# Mutating a minibinder against an SMP-30/Gluconolactonase/LRE-like protein

The target is a protein, or possibly one domain of a protein, from the SMP-30/Gluconolactonase/LRE-like region superfamily.

Target sequence: MKTITELARLSAPADMPQSLAWDGETLWMGSLATKRIYQLDTKKWTVLTETEAPGHPFGMVSIGEELRVLCGETSEDNRYIRRLIPGHGFDTIFKLQCPDDTGSQLGYDGATLNVSQWYNQKVLAITEDGEVLKSYDCPRGICGQVIVDGQIYLANTADEDTNDYYLGRIDPTTGQYEDLAKIPFPARALAHDGTHFWTNHRAAGETIRFSL

Starting binder sequence: SDELRARLFMTKFWNRKVRRLRQEIVDAADDDDDDDDGDDAERRRRELRREFNEANGRRLEERAELLAEVERRRAAGDSDPELEREALEMLQH

Computed backbone of the complex, before any changes:
């Protein structure tokens, strides 16, 4: 199995970089250390905007002109999906409890929101009300998700305390998982800018652009 | 501080124990067609689930105490950025 090809390794704008999302032009990143969301210009690697999140921002995905942010708002494992409106901030109306009171990362295929689960090793496709439409199995705990061309890409590991992470893919039409490459560091989150993947080496405070 | 370090140690201990027990439960489910009798396999799975629930309860308690200690130190102006980073790593994924 090949290892990912690192194309850039950049200092994150804050300690403990976690969630990532590509909005079509910029990269959004949430920090567990600051509880803030940062919008980044990836050409200059500069912070364009930042805002306070209502909890620890574990996962993120772009939907239309908005973002969905998977937030840990208590000391428990339960997590909520919140809505961030660029230029406005987090609203107080949209708050969706994650199925099974847990969630790690978010994905969006243009129609349906996905929530991944580390402990249950699953990806759940859900409605706006949090009802589960479909479930997909992953062989390991999921710590990154991005949907590219209808395929579900996952960063996953059996042991978060090691450097043994994997990039895999699920075809949602068959439900079959395939390992694609090794990720040789403790990765968090996935995004895709149309050309390359992005992830964090959280313990190192670094954000990595990579290819297969 | 001794208090924050003690909380870190205990949280790491329970995180690891929960991870090991979860893997044992997964492994036990995959052994359904083993030579073991169905009653023995069922008893093993119940014991593993009980141990997991107990360990997971302790994990969540220790994590809550760890995060509370971080907040107490921040409020008192007694922050240690490296220890706090390590504590926040216990939120895992």
């Amino acid at each position: 199995m090949k290892t990912i090809t690192e194309l850039a390794r950049l200092s994150a704008p804050a300690d403990m970089p976690q969630s990532l999302a590509w909005d079509g032009e910029t990269l959004w990143m949430g920090s567990l250390a600051t509880k803030r969301i940062y919008q980044l210009d990836t050409k200059k690697w500069t912070v364009l905007t930042e805002t306070e999140a209502p909890g620890h921002p574990f996962g993120m995905v772009s939907i239309g002109e908005e973002l969905r942010v998977l937030c840990g708002e208590t000391s428990e494992d339960n997590r909520y999906i919140r809505r961030l409106i660029p230029g406005h901030g987090f609203d107080t109306i949209f708050k969706l409890q994650c199925p099974d009171d847990t969630g790690s990362q978010l994905g969006y295929d243009g129609a349906t929101l996905n929530v991944s689960q580390w402990y249950n090793q699953k990806v759940l496709a859900i409605t706006e009300d949090g009802e589960v439409l479909k479930s997909y199995d992953c062989p390991r705990g999921i710590c990154g998700q991005v949907i590219v061309d209808g395929q579900i890409y996952l960063a996953n590991t059996a042991d978060e305390d090691t450097n043994d992470y994997y990039l895999g893919r699920i075809d949602p039409t068959t439900g079959q998982y395939e390992d694609l490459a090794k990720i040789p560091f403790p990765a968090r989150a996935l995004a895709h800018d149309g050309t390359h993947f992005w992830t964090n080496h959280r313990a190192a405070g670094e954000t990595i652009r990579f290819s297969l | 501080s001794d208090e924050l370090r003690a909380r870190l140690f205990m949280t790491k201990f329970w995180n690891r124990k929960v991870r090991r027990l979860r893997q044992e439960i997964v492994d036990a489910a995959d052994d359904d067609d083993d030579d073991d009798d169905g009653d023995d396999a069922e008893r093993r799975r119940r014991e593993l689930r009980r141990e997991f629930n107990e360990a997971n309860g302790r994990r969540l308690e220790e994590r809550a105490e760890l995060l509370a200690e971080v907040e107490r130190r921040r409020a008192a102006g007694d922050s240690d950025p490296e220890l706090e980073r390590e504590a926040l790593e216990m939120l895992q994924h």

All structures and binding changes here come from a model's assessment of each predicted interface, not from measurement.

## Arg22 to Met

Binder Arg22, in helix 1, only grazes target Tyr119 and Gln121. What does an uncharged methionine do here?

Result: Predicted binding is about the same, and the starting binder remains the working design. Met22 brushes the same target residues and Asn120, so the charge seems to matter little.

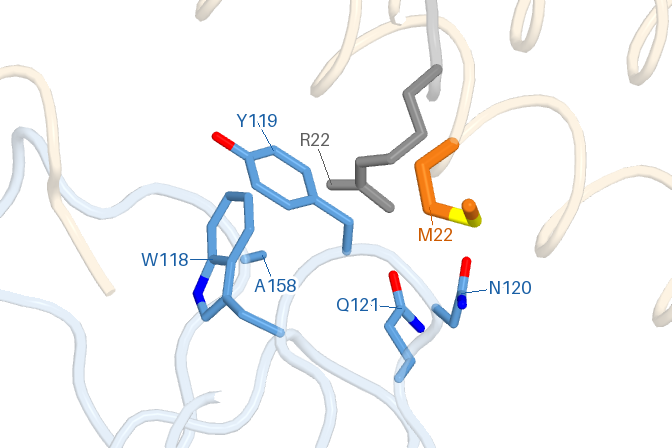
Arg22 to Met near target Tyr119, Asn120 and Gln121, with the old side chain gray, the new one orange and target residues blue. These views use one predicted model apiece and draw its polar contacts as dashes; the text counts only contacts that most of the models share.

## Arg74 to Asp

Binder Arg74, in helix 2, lightly touches target Ala33. What follows from reversing its charge?

Result: The mutation is predicted to be tolerated but is not kept. Asp74 has no lasting target contact, which suggests a peripheral position, although some contacts shift elsewhere.

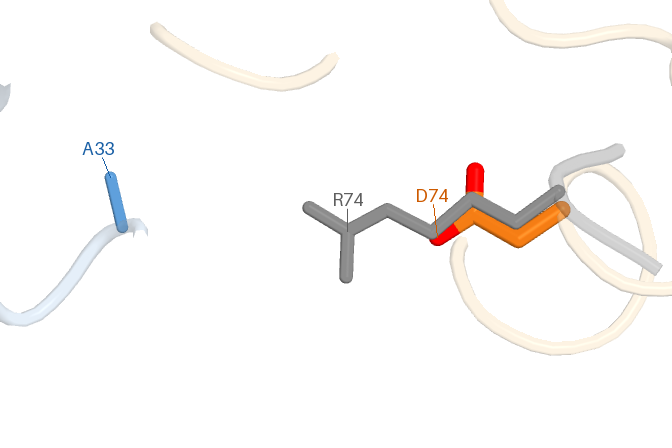
Arg74 to Asp beside target Ala33.

## Arg22 to Leu, Arg59 to Glu, Glu89 to Asp

Binder Arg22 grazes target Tyr119 and Gln121. In helix 2, Arg59 forms a salt bridge with target Asp77 and hydrogen-bonds to Tyr119. In helix 3, Glu89 rests on target Met16 and pairs with Arg202. How does this mutant fare?

Result: It is a poorer predicted binder and is dropped. The model cannot place it reliably. Glu59 may repel target Asp77, and the shorter Asp89 may miss target Arg202, but neither effect is isolated.

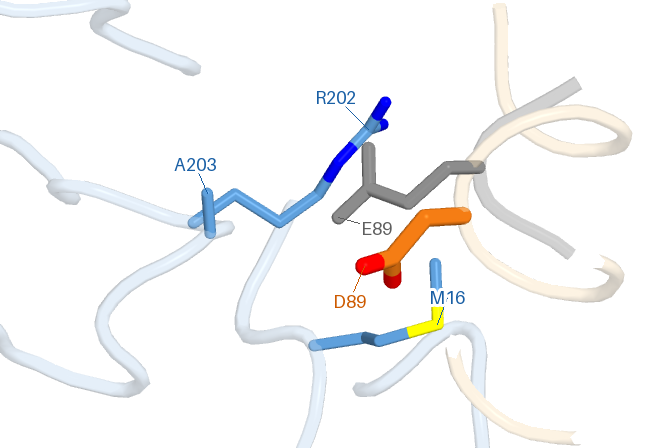
Glu89 to Asp, laid onto the earlier design's pose, with target Met16, Arg202 and Ala203.

## Leu88 to His

Binder Leu88, in helix 3, lies against target Met16 and Ala33. How does histidine compare?

Result: Predicted binding is weaker, so leucine stays. The mutant's placement is uncertain, but a polar ring plausibly suits this nonpolar patch less well.

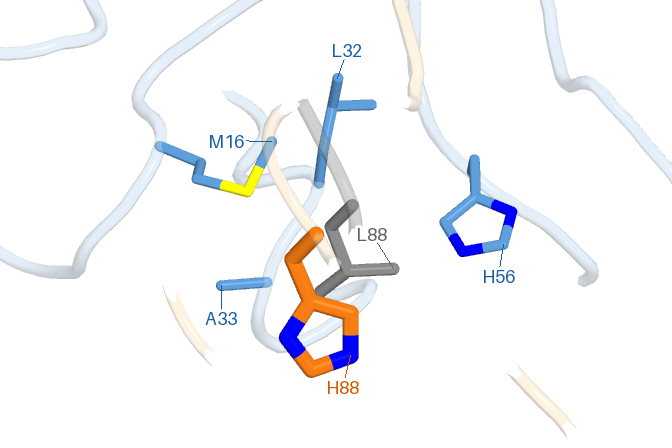
Leu88 to His among target Met16, Leu32, Ala33 and His56.

## Arg19 to Ala, Gln23 to Asn, Asp30 to Ala

In binder helix 1, Arg19 forms salt bridges with target Asp159, Glu160 and Asp161, while Gln23 and Asp30 have no regular target partner. What happens when all three are shortened?

Result: The predicted effect is positive, and this mutant becomes the working design. Ala19 packs against target Trp118, Asn23 hydrogen-bonds to the backbone of target Ala158, and Ala30 remains unengaged. Binder Val18 also settles on target Tyr119. A closer fit of helix 1 may outweigh the lost salt bridges, though no single mutation can take the credit.

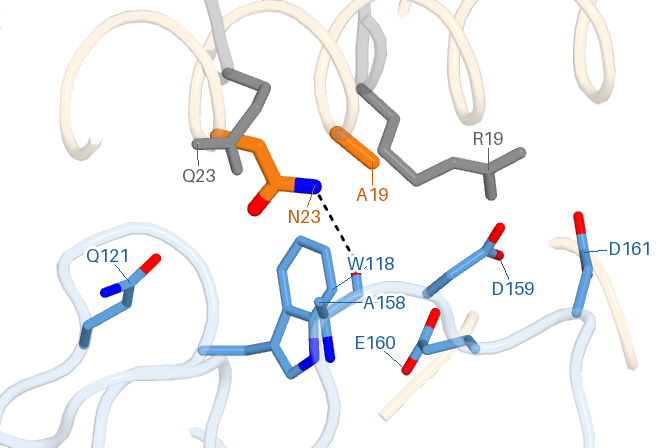
Arg19 to Ala and Gln23 to Asn, with target Trp118 and Ala158 through Asp161.

## Arg63 to Gln

Binder Arg63, in helix 2, hydrogen-bonds to the backbone of target Thr74 and Ser75 and pairs with Asp77, but sits near the target's positive Arg79. What does a neutral glutamine do?

Result: The mutation is predicted to be damaging and is left out. Gln63 holds only a hydrogen bond to target Asp77, and binder Ala19 loses its packing on target Trp118. In this background, the lost contacts apparently cost more than any relief from repulsion gains.

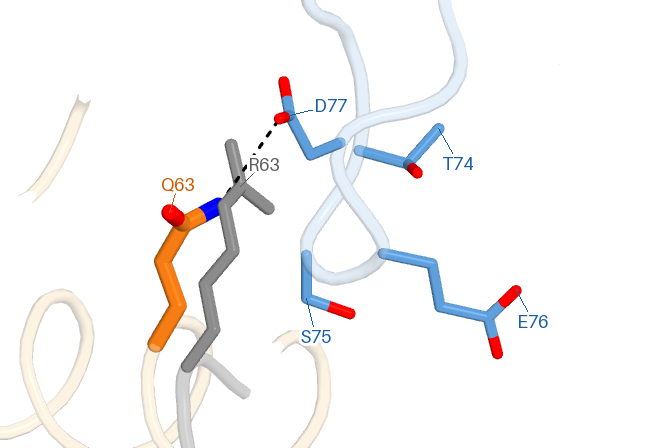
Arg63 to Gln beside the target loop from Thr74 to Asp77.

## Arg59 to Lys, Arg85 to Pro, Gln92 to Arg, His93 to Phe

Binder Arg59 engages target Asp77 and Tyr119, and binder Arg85, in helix 3, engages target Asp15, Met16 and Ala203. At the binder's tip, Gln92 hydrogen-bonds to target Tyr119 and Glu160, while His93 lies against target Trp118, Tyr119 and Glu160. What comes of replacing all four?

Result: Predicted binding is far weaker, with no dependable pose, and the working design stands. Proline may disrupt helix 3, and the new tip may lose hydrogen bonds, but the causes cannot be separated.

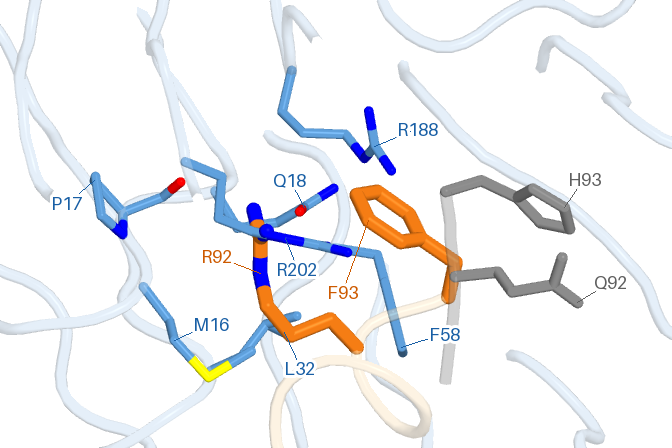
His93 to Phe and Gln92 to Arg, laid onto the earlier design's pose, with target Gln18, Phe58, Arg188 and Arg202.

## Asn23 to Gln, Asp32 to Ala, Arg63 to Gln

Binder Asn23 bonds to the backbone of target Ala158, and binder Arg63 holds target Thr74, Ser75 and Asp77. Asp32, in a binder loop, has no stable target contact. How does this combination compare?

Result: By the model, it is much less likely to bind, and it is discarded. No clear pose emerges. Gln63 alone is already unfavorable in this background, and lengthening residue 23 may also break its backbone bond.

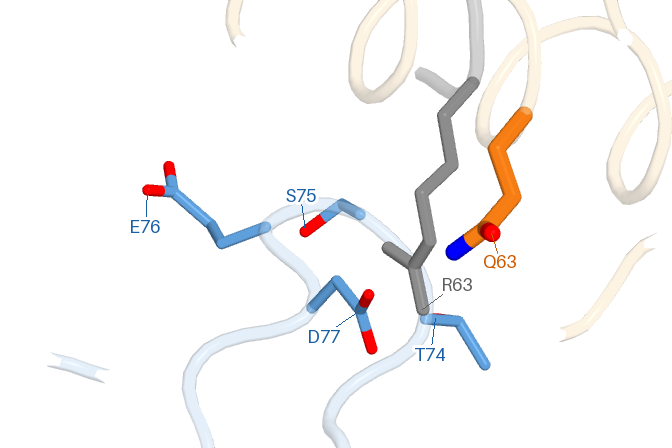
Arg63 to Gln with target Thr74, Ser75, Glu76 and Asp77.

## Leu60 to Tyr, Glu89 to Met, Leu91 to Phe

Binder Leu60, in helix 2, skims target Ser75, Glu76 and Asp77. In helix 3, Glu89 meets target Met16 and Arg202, and Leu91 rests on target His56 and Phe58. What do two aromatic rings and a methionine bring?

Result: The predicted effect is strongly negative, and none is kept. The model finds no convincing placement. Crowding by the rings or loss of the salt bridge to target Arg202 could be responsible.

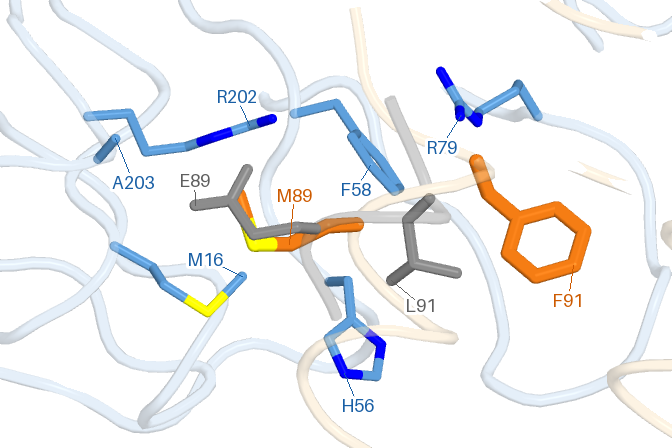
Leu91 to Phe and Glu89 to Met near target Met16, His56, Phe58 and Arg202.

## Arg16 to Lys

Binder Arg16, in helix 1, forms a salt bridge with target Asp161. Does the kind of positive side chain matter?

Result: Predicted binding is essentially unchanged, and the working design keeps arginine. Lys16 makes the same salt bridge, which probably explains the tie.

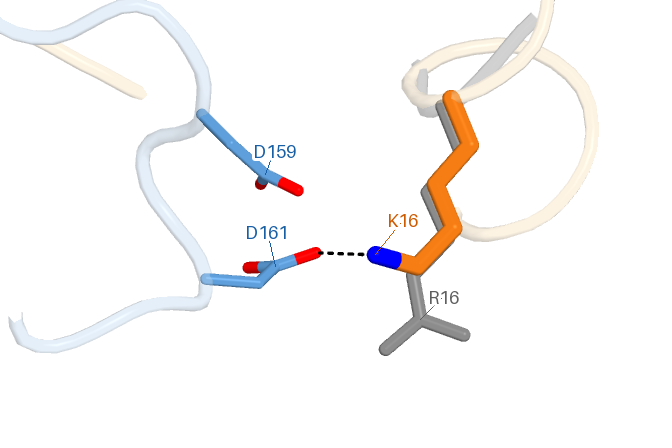
Arg16 to Lys with target Asp159 and Asp161.

## Leu60 to Lys

Binder Leu60 makes only glancing contact with target Ser75, Glu76 and Asp77. What does a positive charge do here?

Result: This mutant is a better predicted binder and becomes the working design. Lys60 has no steady partner, so its own contacts do not explain the gain, though it may suit the acidic surroundings. Elsewhere, backbone hydrogen bonds form from binder Gln92 to target Arg188 and Arg202 and from binder His93 to target Arg79, as both lose contacts with target Tyr119.

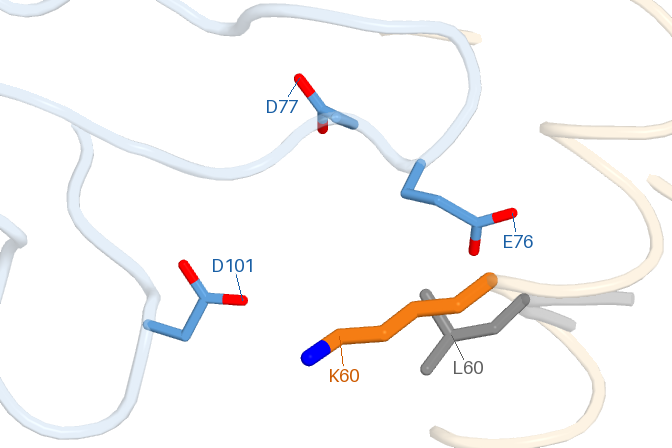
Leu60 to Lys near target Glu76, Asp77 and Asp101.

## Arg16 to Lys, Arg49 to Glu, Arg63 to Gln, Arg74 to Ala

Binder Arg16 pairs with target Asp161, and binder Arg63 with target Asp77, close to Arg79. Also in helix 2, Arg49 brushes target Asn120, and Arg74 has no regular target contact. What follows from replacing these arginines?

Result: Together the mutations are predicted to be advantageous, and all are carried forward. Lys16 pairs with target Asp159 and Asp161, and binder Lys12 also reaches Asp161. Gln63 only skims the target, while Glu49 and Ala74 make no lasting contact. Gln63's earlier cost may depend on background, now including Lys60, or be offset by the other mutations.

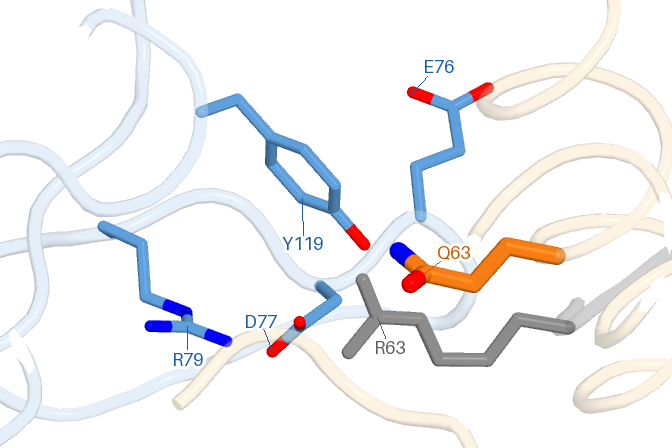
Arg63 to Gln with target Glu76, Asp77, Arg79 and Tyr119.

## Val18 to Ser

Binder Val18, in helix 1, packs against target Tyr119. How does a small polar serine fare?

Result: Predicted binding is stronger, and Ser18 joins the working design. It hardly touches target Tyr119, which now hydrogen-bonds to binder Gln63, while binder Lys60 gains a salt bridge and a hydrogen bond with target Asp100. Some other contacts are lost, but the smaller residue may let helix 2 seat more favorably.

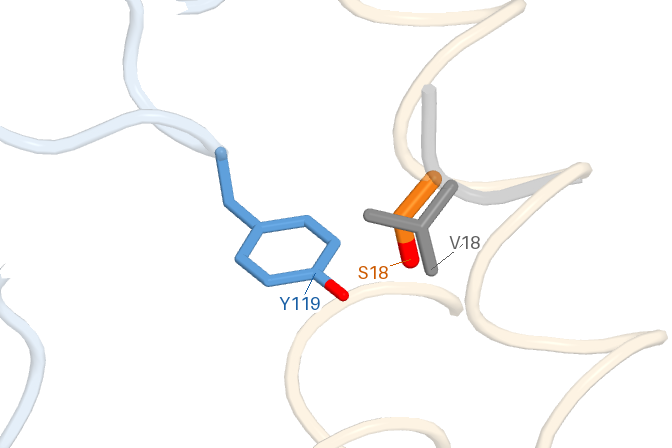
Val18 to Ser beside target Tyr119.

## Arg59 to Tyr

Binder Arg59 now lies against target Tyr119. What happens with an aromatic ring in its place?

Result: The mutant is a far poorer predicted binder, so arginine stays. With no reliable pose the cause is uncertain, but the site may need arginine's particular shape and charge.

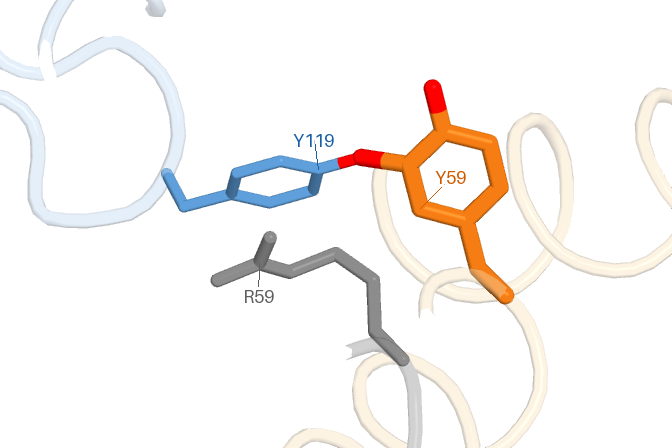
Arg59 to Tyr beside target Tyr119.

## Lys16 to Thr

Binder Lys16 forms salt bridges with target Asp159 and Asp161. What does a short, neutral threonine change?

Result: The predicted effect is neutral, and lysine is retained. Thr16 has no steady target contact, but binder Lys12 picks up target Asp161, perhaps compensating.

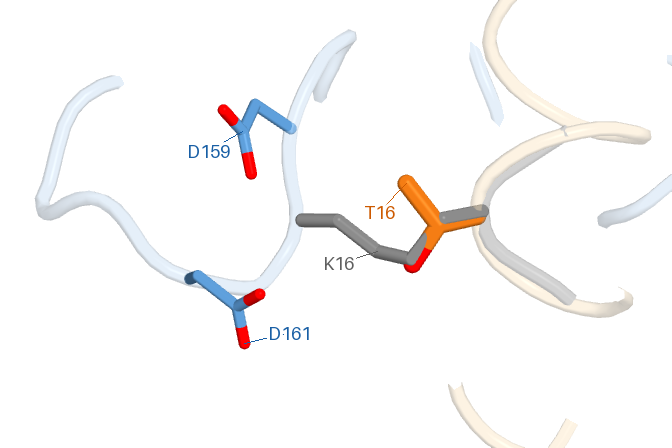
Lys16 to Thr with target Asp159 and Asp161.

## Val26 to Tyr, Phe52 to Met, Leu88 to Lys

Binder Val26, in helix 1, rests on target Pro139, and Phe52, in helix 2, grazes target Tyr119 and Asn120. Binder Leu88 nestles against target Met16, Leu32 and His56. How does this mutant compare?

Result: It is much less likely to bind, by the model, and is set aside. Its placement is unresolved. A charge in Leu88's largely nonpolar site is a plausible cause, though the other mutations may contribute.

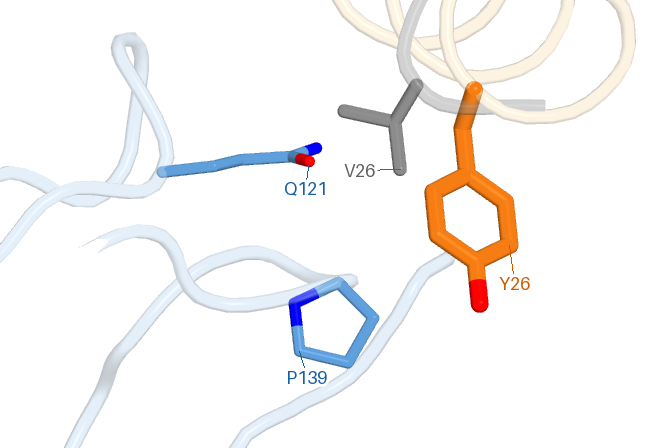
Val26 to Tyr, laid onto the earlier design's pose, with target Gln121 and Pro139.

## Leu88 to Tyr

Binder Leu88 sits against target Met16, Leu32 and His56. What does a larger, aromatic side chain do there?

Result: The mutation is predicted to be very damaging and is rejected. Tyr88 packs only against target His56, and binder Arg22, Val26 and Leu67 lose their packing on target Asn120, Pro139 and Thr74, respectively. The ring probably fits poorly and displaces the binder.

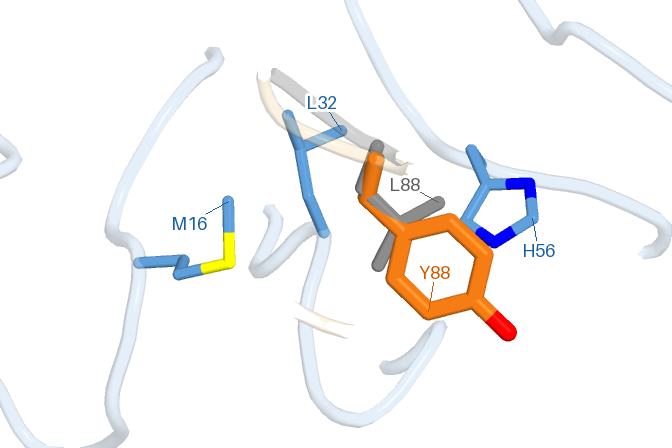
Leu88 to Tyr among target Met16, Leu32 and His56.

## The final design

The best design is the working design reached with Val18 to Ser, a far better predicted binder than the start. Its changed residues are Lys16, Ser18, Ala19, Asn23, Ala30, Glu49, Lys60, Gln63 and Ala74.

Final sequence: SDELRARLFMTKFWNKKSARLRNEIVDAAADDDDDDDGDDAERRRRELEREFNEANGRRKEEQAELLAEVERRAAAGDSDPELEREALEMLQH

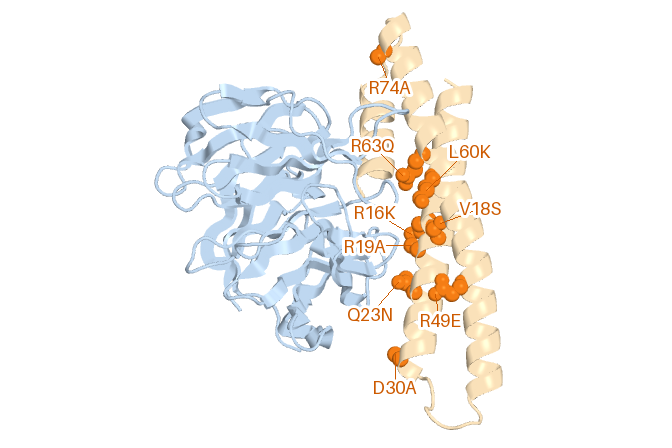
The final complex, with the target pale blue, the binder pale orange and side chains that differ from the start as orange spheres.

## What this target wants from a binder

In helix 3, the predictions favor an aliphatic leucine at binder position 88, against target Met16, Leu32 and His56. Binder Arg85 pairs with target Asp15, Gln92 hydrogen-bonds to target Arg188 and Arg202, and His93 meets target Trp118, Tyr119 and Glu160, although these three binder residues are never mutated alone.

In helix 2, they favor arginine at 59, against target Tyr119, and lysine over leucine at 60, near target Asp100. The choice at 63 appears to depend on the rest of the design.

In helix 1, they favor a small serine at 18. Alanine at 19, against target Trp118, and asparagine at 23, bonded to target Gln121 and Ala158, are supported only as part of a group. Salt bridges from position 16 seem dispensable.

The predictions argue against histidine or tyrosine at 88 and tyrosine at 59. Less certainly, because they come with other mutations, they disfavor lysine at 88, glutamate at 59, proline at 85 and aromatic rings at 60 and 91.